# Designing an antibody against an Archaeoglobus cofactor biosynthesis protein

Acidic and basic side chains mingle with small hydrophobic patches at this site, so a charge that attracts one residue can repel its neighbor. The target is a dinitrogenase iron-molybdenum cofactor biosynthesis domain-containing protein from Archaeoglobus fulgidus, and the binder is an antibody Fv. Every structure and outcome here comes from computation, with no laboratory measurement behind it.

Target: MRVAMPILDQKDGLRVAPHFGKARRFYILDLESGKSSVVEIPEAEKGRGRMIAEILREKGVSVVVCRNIGEGALERLKEAGIEVRKTDKSNPDDAVEDLRV

Starting design: VH: DVQLQESGPSLVKPSQTLSLTCSVTGDSIIGEDWSWIRKFPGNRLEYMGYVFNERIKNYNPSLKSRISITRDTSKNQYYLDLNSVTTEDTATYYCANLADGYWGQGTLVTVSA VL: DIVLTQSPATLSVTPGNSVSLSCRASQSVGSLLHWYQQKSHESPRLLIKFTSYRESGIPSRFSGSGSGTDFTLSINSVETEDFGMYFCQQYLDLPYTFGGGTKLEIK

Binder residues carry a VH or VL prefix and are numbered sequentially along each chain; unprefixed residues are the target's. Each trial mutates the template, the best design so far.

1. The first trial combines VH E32->L, VH R55->G and VL L92->Y. VH E32 forms salt bridges with R24 and R25, VH R55 pairs with D93, and the VL L92 backbone hydrogen-bonds to K59. We'd expect binding to be far weaker than the template's. No reliable pose emerges, so blaming lost salt bridges or added bulk is guesswork.

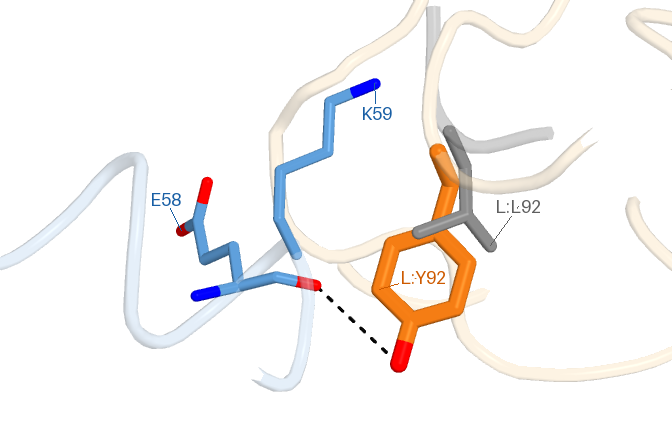
VL L92->Y near E58 and K59, with the old side chain gray, the new one orange and target residues blue. Dashes in these pictures mark polar contacts in a single prediction; the text counts only contacts that most of the models share.

2. Next come VH G31->D, VH N58->L and VL G30->D. VH G31 grazes D9 and R25, VH N58 hydrogen-bonds to the S36 backbone, and VL G30 brushes E58. The mutations are predicted to leave the binder holding much less tightly. The pose is uncertain, but the aspartates may repel D9 and E58.

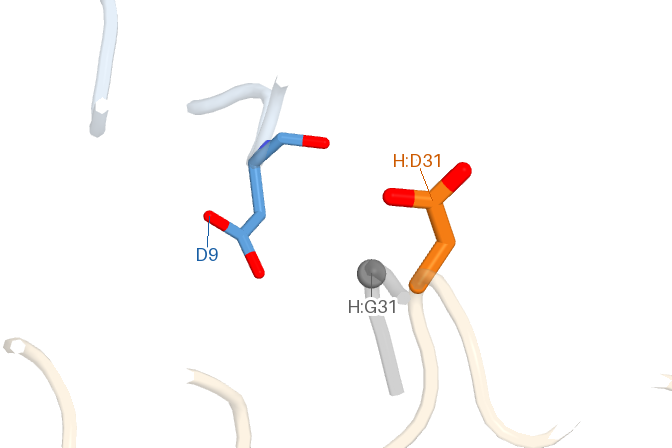
VH G31->D near D9, overlaid on the template's pose.

3. This trial makes VH I30->K, VH D33->T and VL L94->E. VH I30 rests against D9, VH D33 skims R25 and V38, and VL L94 just reaches S37. The computed verdict is beneficial, and the variant becomes the template. VH K30 keeps the D9 contact and hydrogen-bonds to the Q10 backbone, while VH T33 hydrogen-bonds to E40 through backbone and side chain. VL E94 remains peripheral. A hydroxyl plausibly suits acidic E40 better than a carboxylate does, though no mutation is isolated.

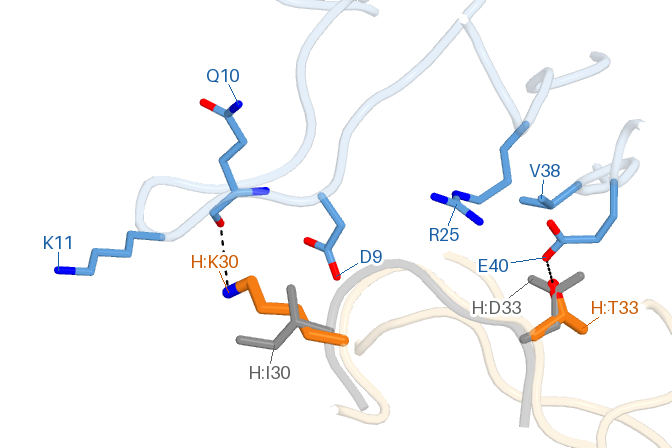
VH I30->K and VH D33->T with D9, Q10, V38 and E40.

4. The mutations are VH E32->K, VH D100->N and VL P95->V. VH E32 pairs with R24 and R25 but lies near E40, VH D100 pairs with R24, and VL P95 has no lasting contact. On this prediction, binding would be stronger, making this the template. VH K32 now lies against E40, VH N100 and VH N97 hydrogen-bond to it, and VH T33 meets V38, although VL Y91 loses its bond to the E40 backbone. Easing repulsion around E40 may outweigh the sacrificed salt bridges.

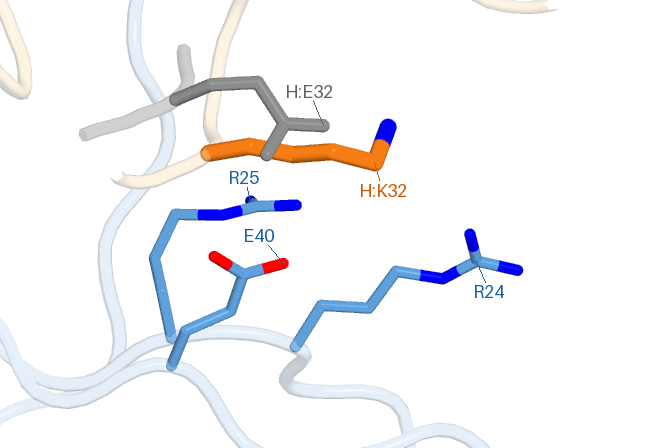
VH E32->K with R24, R25 and E40.

5. Here VH G31->D joins VH N97->G and VL Y53->G. The VH G31 backbone hydrogen-bonds to D9 and R25, VH N97 bonds to E40, and VL Y53 has no consistent partner. The predicted binding outlook is negative. VH D31 bonds to the D9 backbone but brings like charges together, and VH positions 97 and 100 lose their bonds to E40. Either effect could contribute.

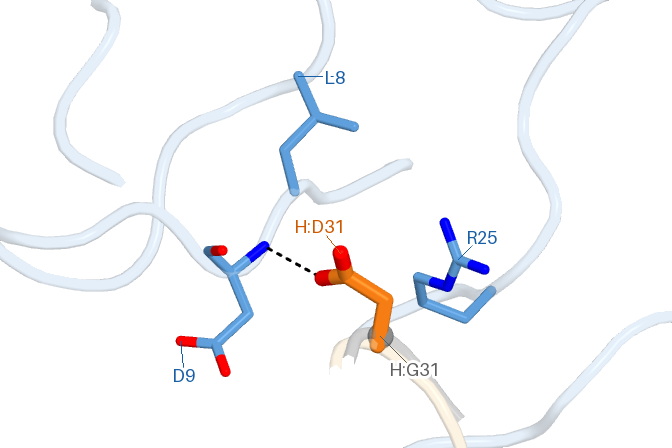
VH G31->D with L8, D9 and R25.

6. This variant carries VH K30->I, VH T33->E and VL E94->P. VH K30 touches D9, VH T33 engages V38 and E40, and VL E94 hydrogen-bonds to S37. Modelled recognition of the target is poorer. VH I30 shifts to Q10 and K11, VL P94 touches S37 without bonding, and VH E33 only grazes V38 and V39. VH positions 33 and 97 no longer bond to E40, perhaps because the new glutamate repels it.

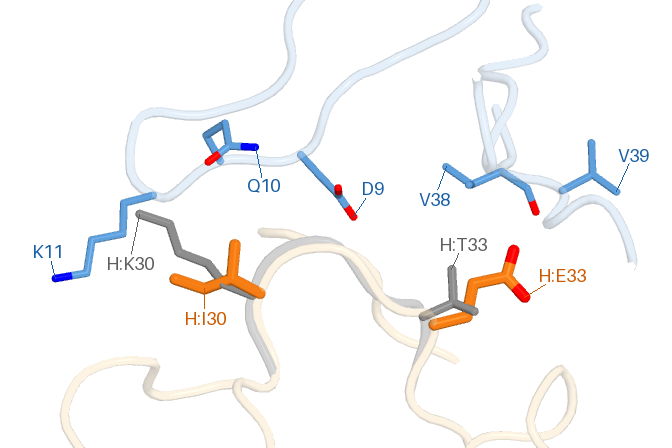
VH K30->I and VH T33->E with D9, Q10, K11, V38 and V39, the template overlaid on the variant's pose.

7. Now come VH G31->L, VH R55->D and VL E94->D. The VH G31 backbone bonds to D9 and R25, VH R55 pairs with D93, and VL E94 bonds to S37. We'd expect much weaker binding than the template's. VH L31 presses against L8, D9 and R25 but drops the backbone bond to D9. VH D55 loses the salt bridge, while VL D94 retains the S37 bond. Charge reversal and crowding at the former glycine are both plausible causes.

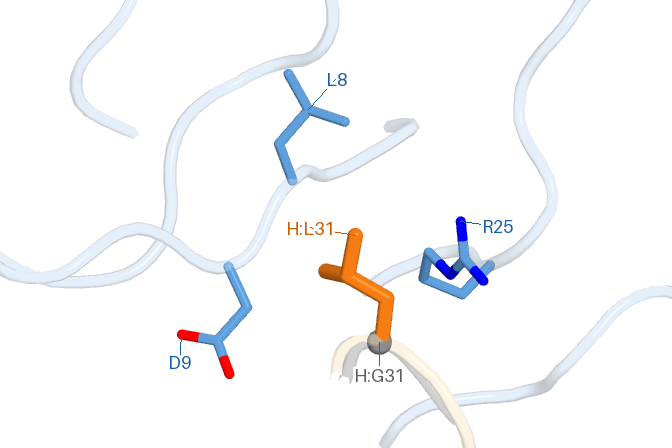
VH G31->L with L8, D9 and R25.

8. VL L92->S alone replaces a leucine whose backbone hydrogen-bonds to K59. It is predicted to leave the binder holding more tightly, and joins the template. The serine hardly reaches E58 and K59. Elsewhere, VL S31 trades a backbone bond with E58 for a hydrogen bond to E54, VL F50 gains M51, and VH K30 bonds to the Q10 backbone, though some VH packing is lost. A smaller side chain may let neighboring loops settle better against the target's helix.

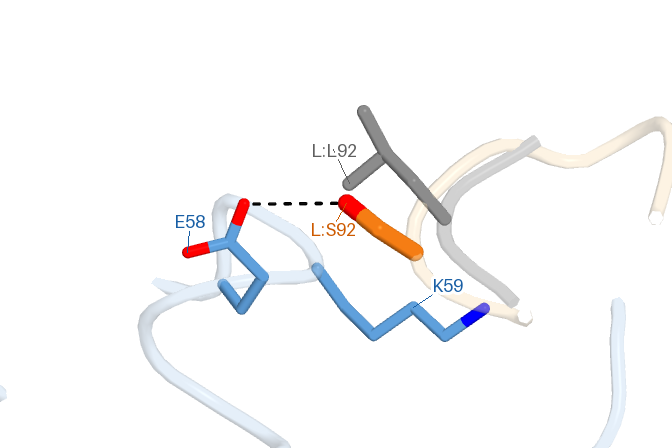
VL L92->S with E58 and K59.

9. VH I56->W enlarges a residue nestled against Y27, S37 and V38 on the target's strands. The computed verdict is strongly detrimental. Tryptophan contacts L14, Y27 and V38 and hydrogen-bonds to S36, but VH K30 loses its Q10 bond and VH T33 its V38 packing. The large ring probably gains local contact by displacing other parts of the interface.

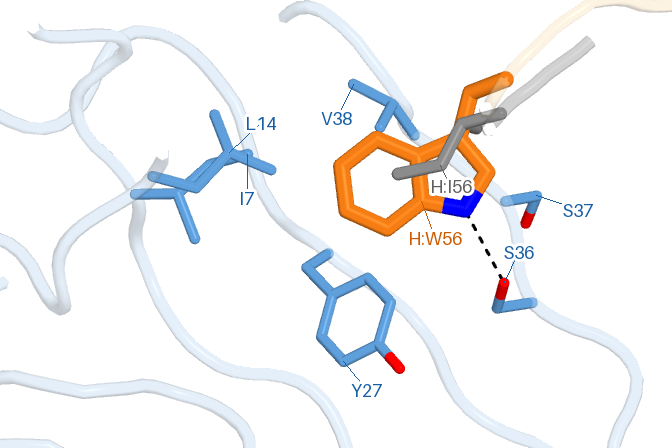
VH I56->W with L14, Y27, S36, S37 and V38.

10. This trial combines VH F52->Y, VL S31->D and VL E94->D. VH F52 sits among I7, L14, R25 and V38, VL S31 bonds to E54, and VL E94 skims R2 and S37. On this prediction, binding would be far weaker. There is no dependable pose, but a hydroxyl in a largely hydrophobic patch or a carboxylate beside E54 could be costly.

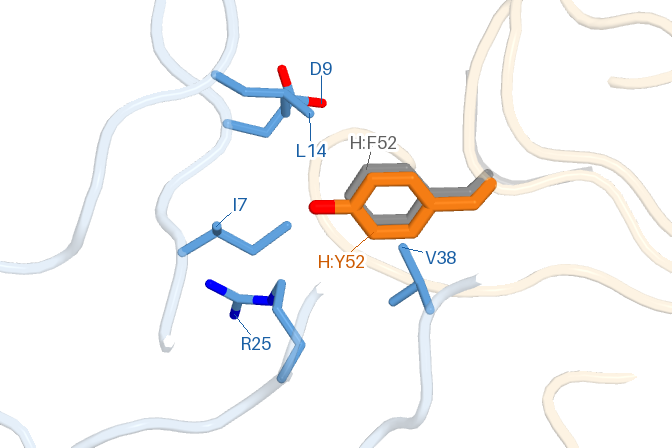
VH F52->Y with I7, L14, R25 and V38, overlaid on the template's pose.

11. The mutations are VH K30->S, VH T33->L and VL Y91->N. VH K30 contacts D9 and Q10, VH T33 touches V38 and bonds to E40, and the VL Y91 backbone bonds to K59. The predicted outlook is strongly negative. VH S30 scarcely reaches D9, VH L33 touches V38 and E40 without hydrogen bonds, and VH K32 leaves E40. VL N91 keeps the backbone bond. Depriving E40 of polar partners is a likely contributor.

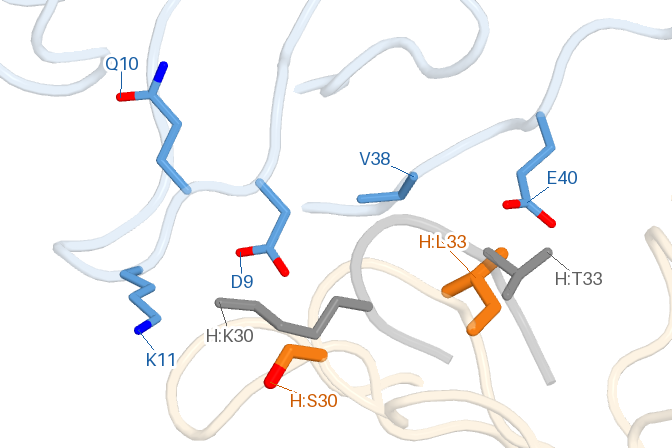
VH T33->L and VH K30->S with D9, Q10, V38 and E40.

12. VL S92->I changes the serine at the edge of E58 and K59. Modelled recognition is far poorer. Isoleucine leans on E58 and restores the backbone bond to K59, but VL S31 and VL F50 lose E54, and VH K30 loses its Q10 bond. This partly reverses trial 8, suggesting that bulk here holds the binder in a less favorable position.

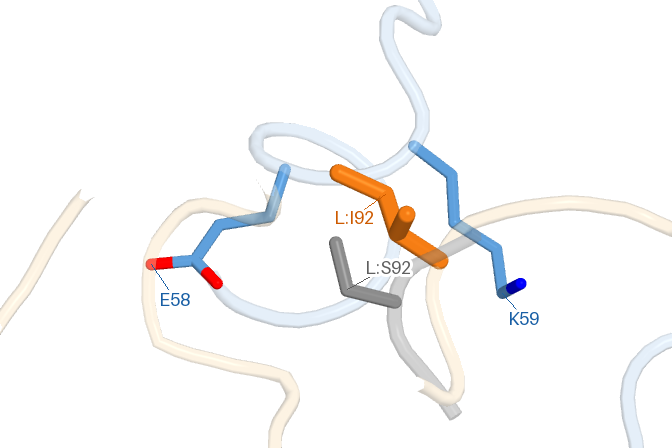
VL S92->I with E58 and K59.

13. Next are VH Y50->P, VH N100->G and VL D93->Y. VH Y50 hydrogen-bonds to the V38 backbone, VH N100 now only brushes E40 and E43, and VL D93 grazes K59. We'd expect binding to fall far below the template's. The new contacts are uncertain, though proline cannot supply tyrosine's hydrogen bond and may distort the binder's backbone.

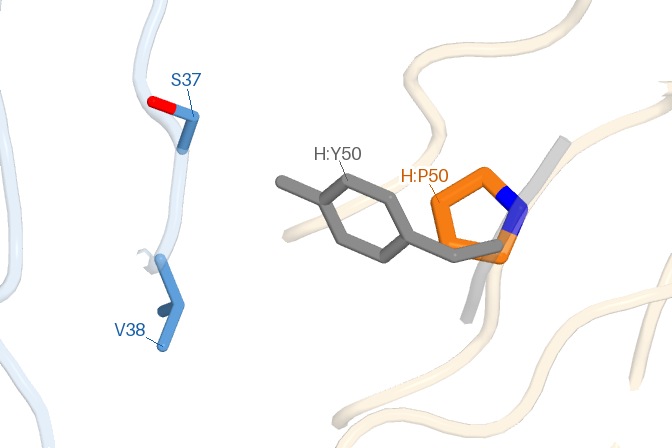
VH Y50->P with S37 and V38.

14. This variant has VL G30->A, VL Y53->R and VL Y91->A. VL G30 skims E54 and E58, VL Y53 now rests on A44 and M51, and the VL Y91 backbone bonds to K59. The predicted grip is much looser. No trustworthy pose shows why, but the tyrosine rings may support packing or loop shape.

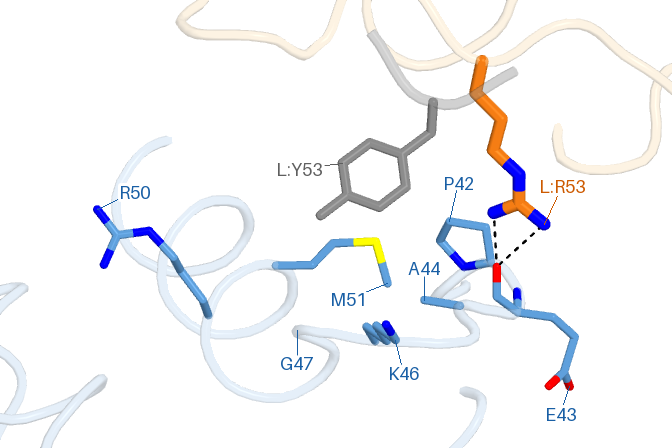
VL Y53->R with A44, K46, R50 and M51.

15. VL G30->T, VL Y53->F and VL Y91->R alter the same residues, respectively near E54 and E58, against A44 and M51, and bonded to K59. The computed verdict is strongly detrimental, and the pose is unresolved. Arginine might repel K59. Every variant replacing VL Y91 fares badly, hinting that its ring matters, but each carries other mutations.

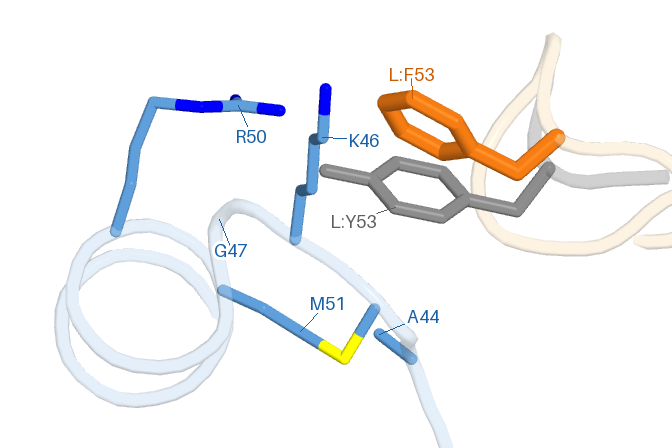
VL Y53->F with A44, R50 and M51, overlaid on the template's pose.

The best design is the template from trial 8, predicted to bind far better than the start. It carries VH I30->K, VH E32->K, VH D33->T, VH D100->N, VL L92->S, VL L94->E and VL P95->V.

Final design: VH: DVQLQESGPSLVKPSQTLSLTCSVTGDSIKGKTWSWIRKFPGNRLEYMGYVFNERIKNYNPSLKSRISITRDTSKNQYYLDLNSVTTEDTATYYCANLANGYWGQGTLVTVSA VL: DIVLTQSPATLSVTPGNSVSLSCRASQSVGSLLHWYQQKSHESPRLLIKFTSYRESGIPSRFSGSGSGTDFTLSINSVETEDFGMYFCQQYSDEVYTFGGGTKLEIK

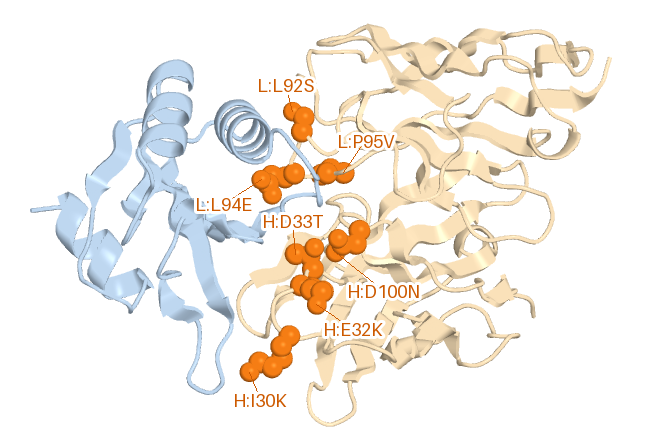
The final complex, with the target pale blue, the binder pale orange and side chains that differ from the start as orange spheres.

The predictions favor hydrogen-bond donors and positive charge around the target's acids: VH K32, VH T33 and VH N97 at E40, VH K30 and VH R71 at D9, and VL S31 at E54. Hydrophobic VH F52 and VH I56 cover the strands, VH Y50 bonds to the V38 backbone, and VL L32, VL F50 and VL Y53 cover the helix.

The clearest preferences, from single mutations, are for small serine at VL 92 and isoleucine over tryptophan at VH 56. Combined mutations more tentatively favor keeping VH G31 and VL Y91 and avoiding new acids near D9, E40 and E54. Extra bulk deserves caution even when it adds local contacts, because it can cost others across the interface.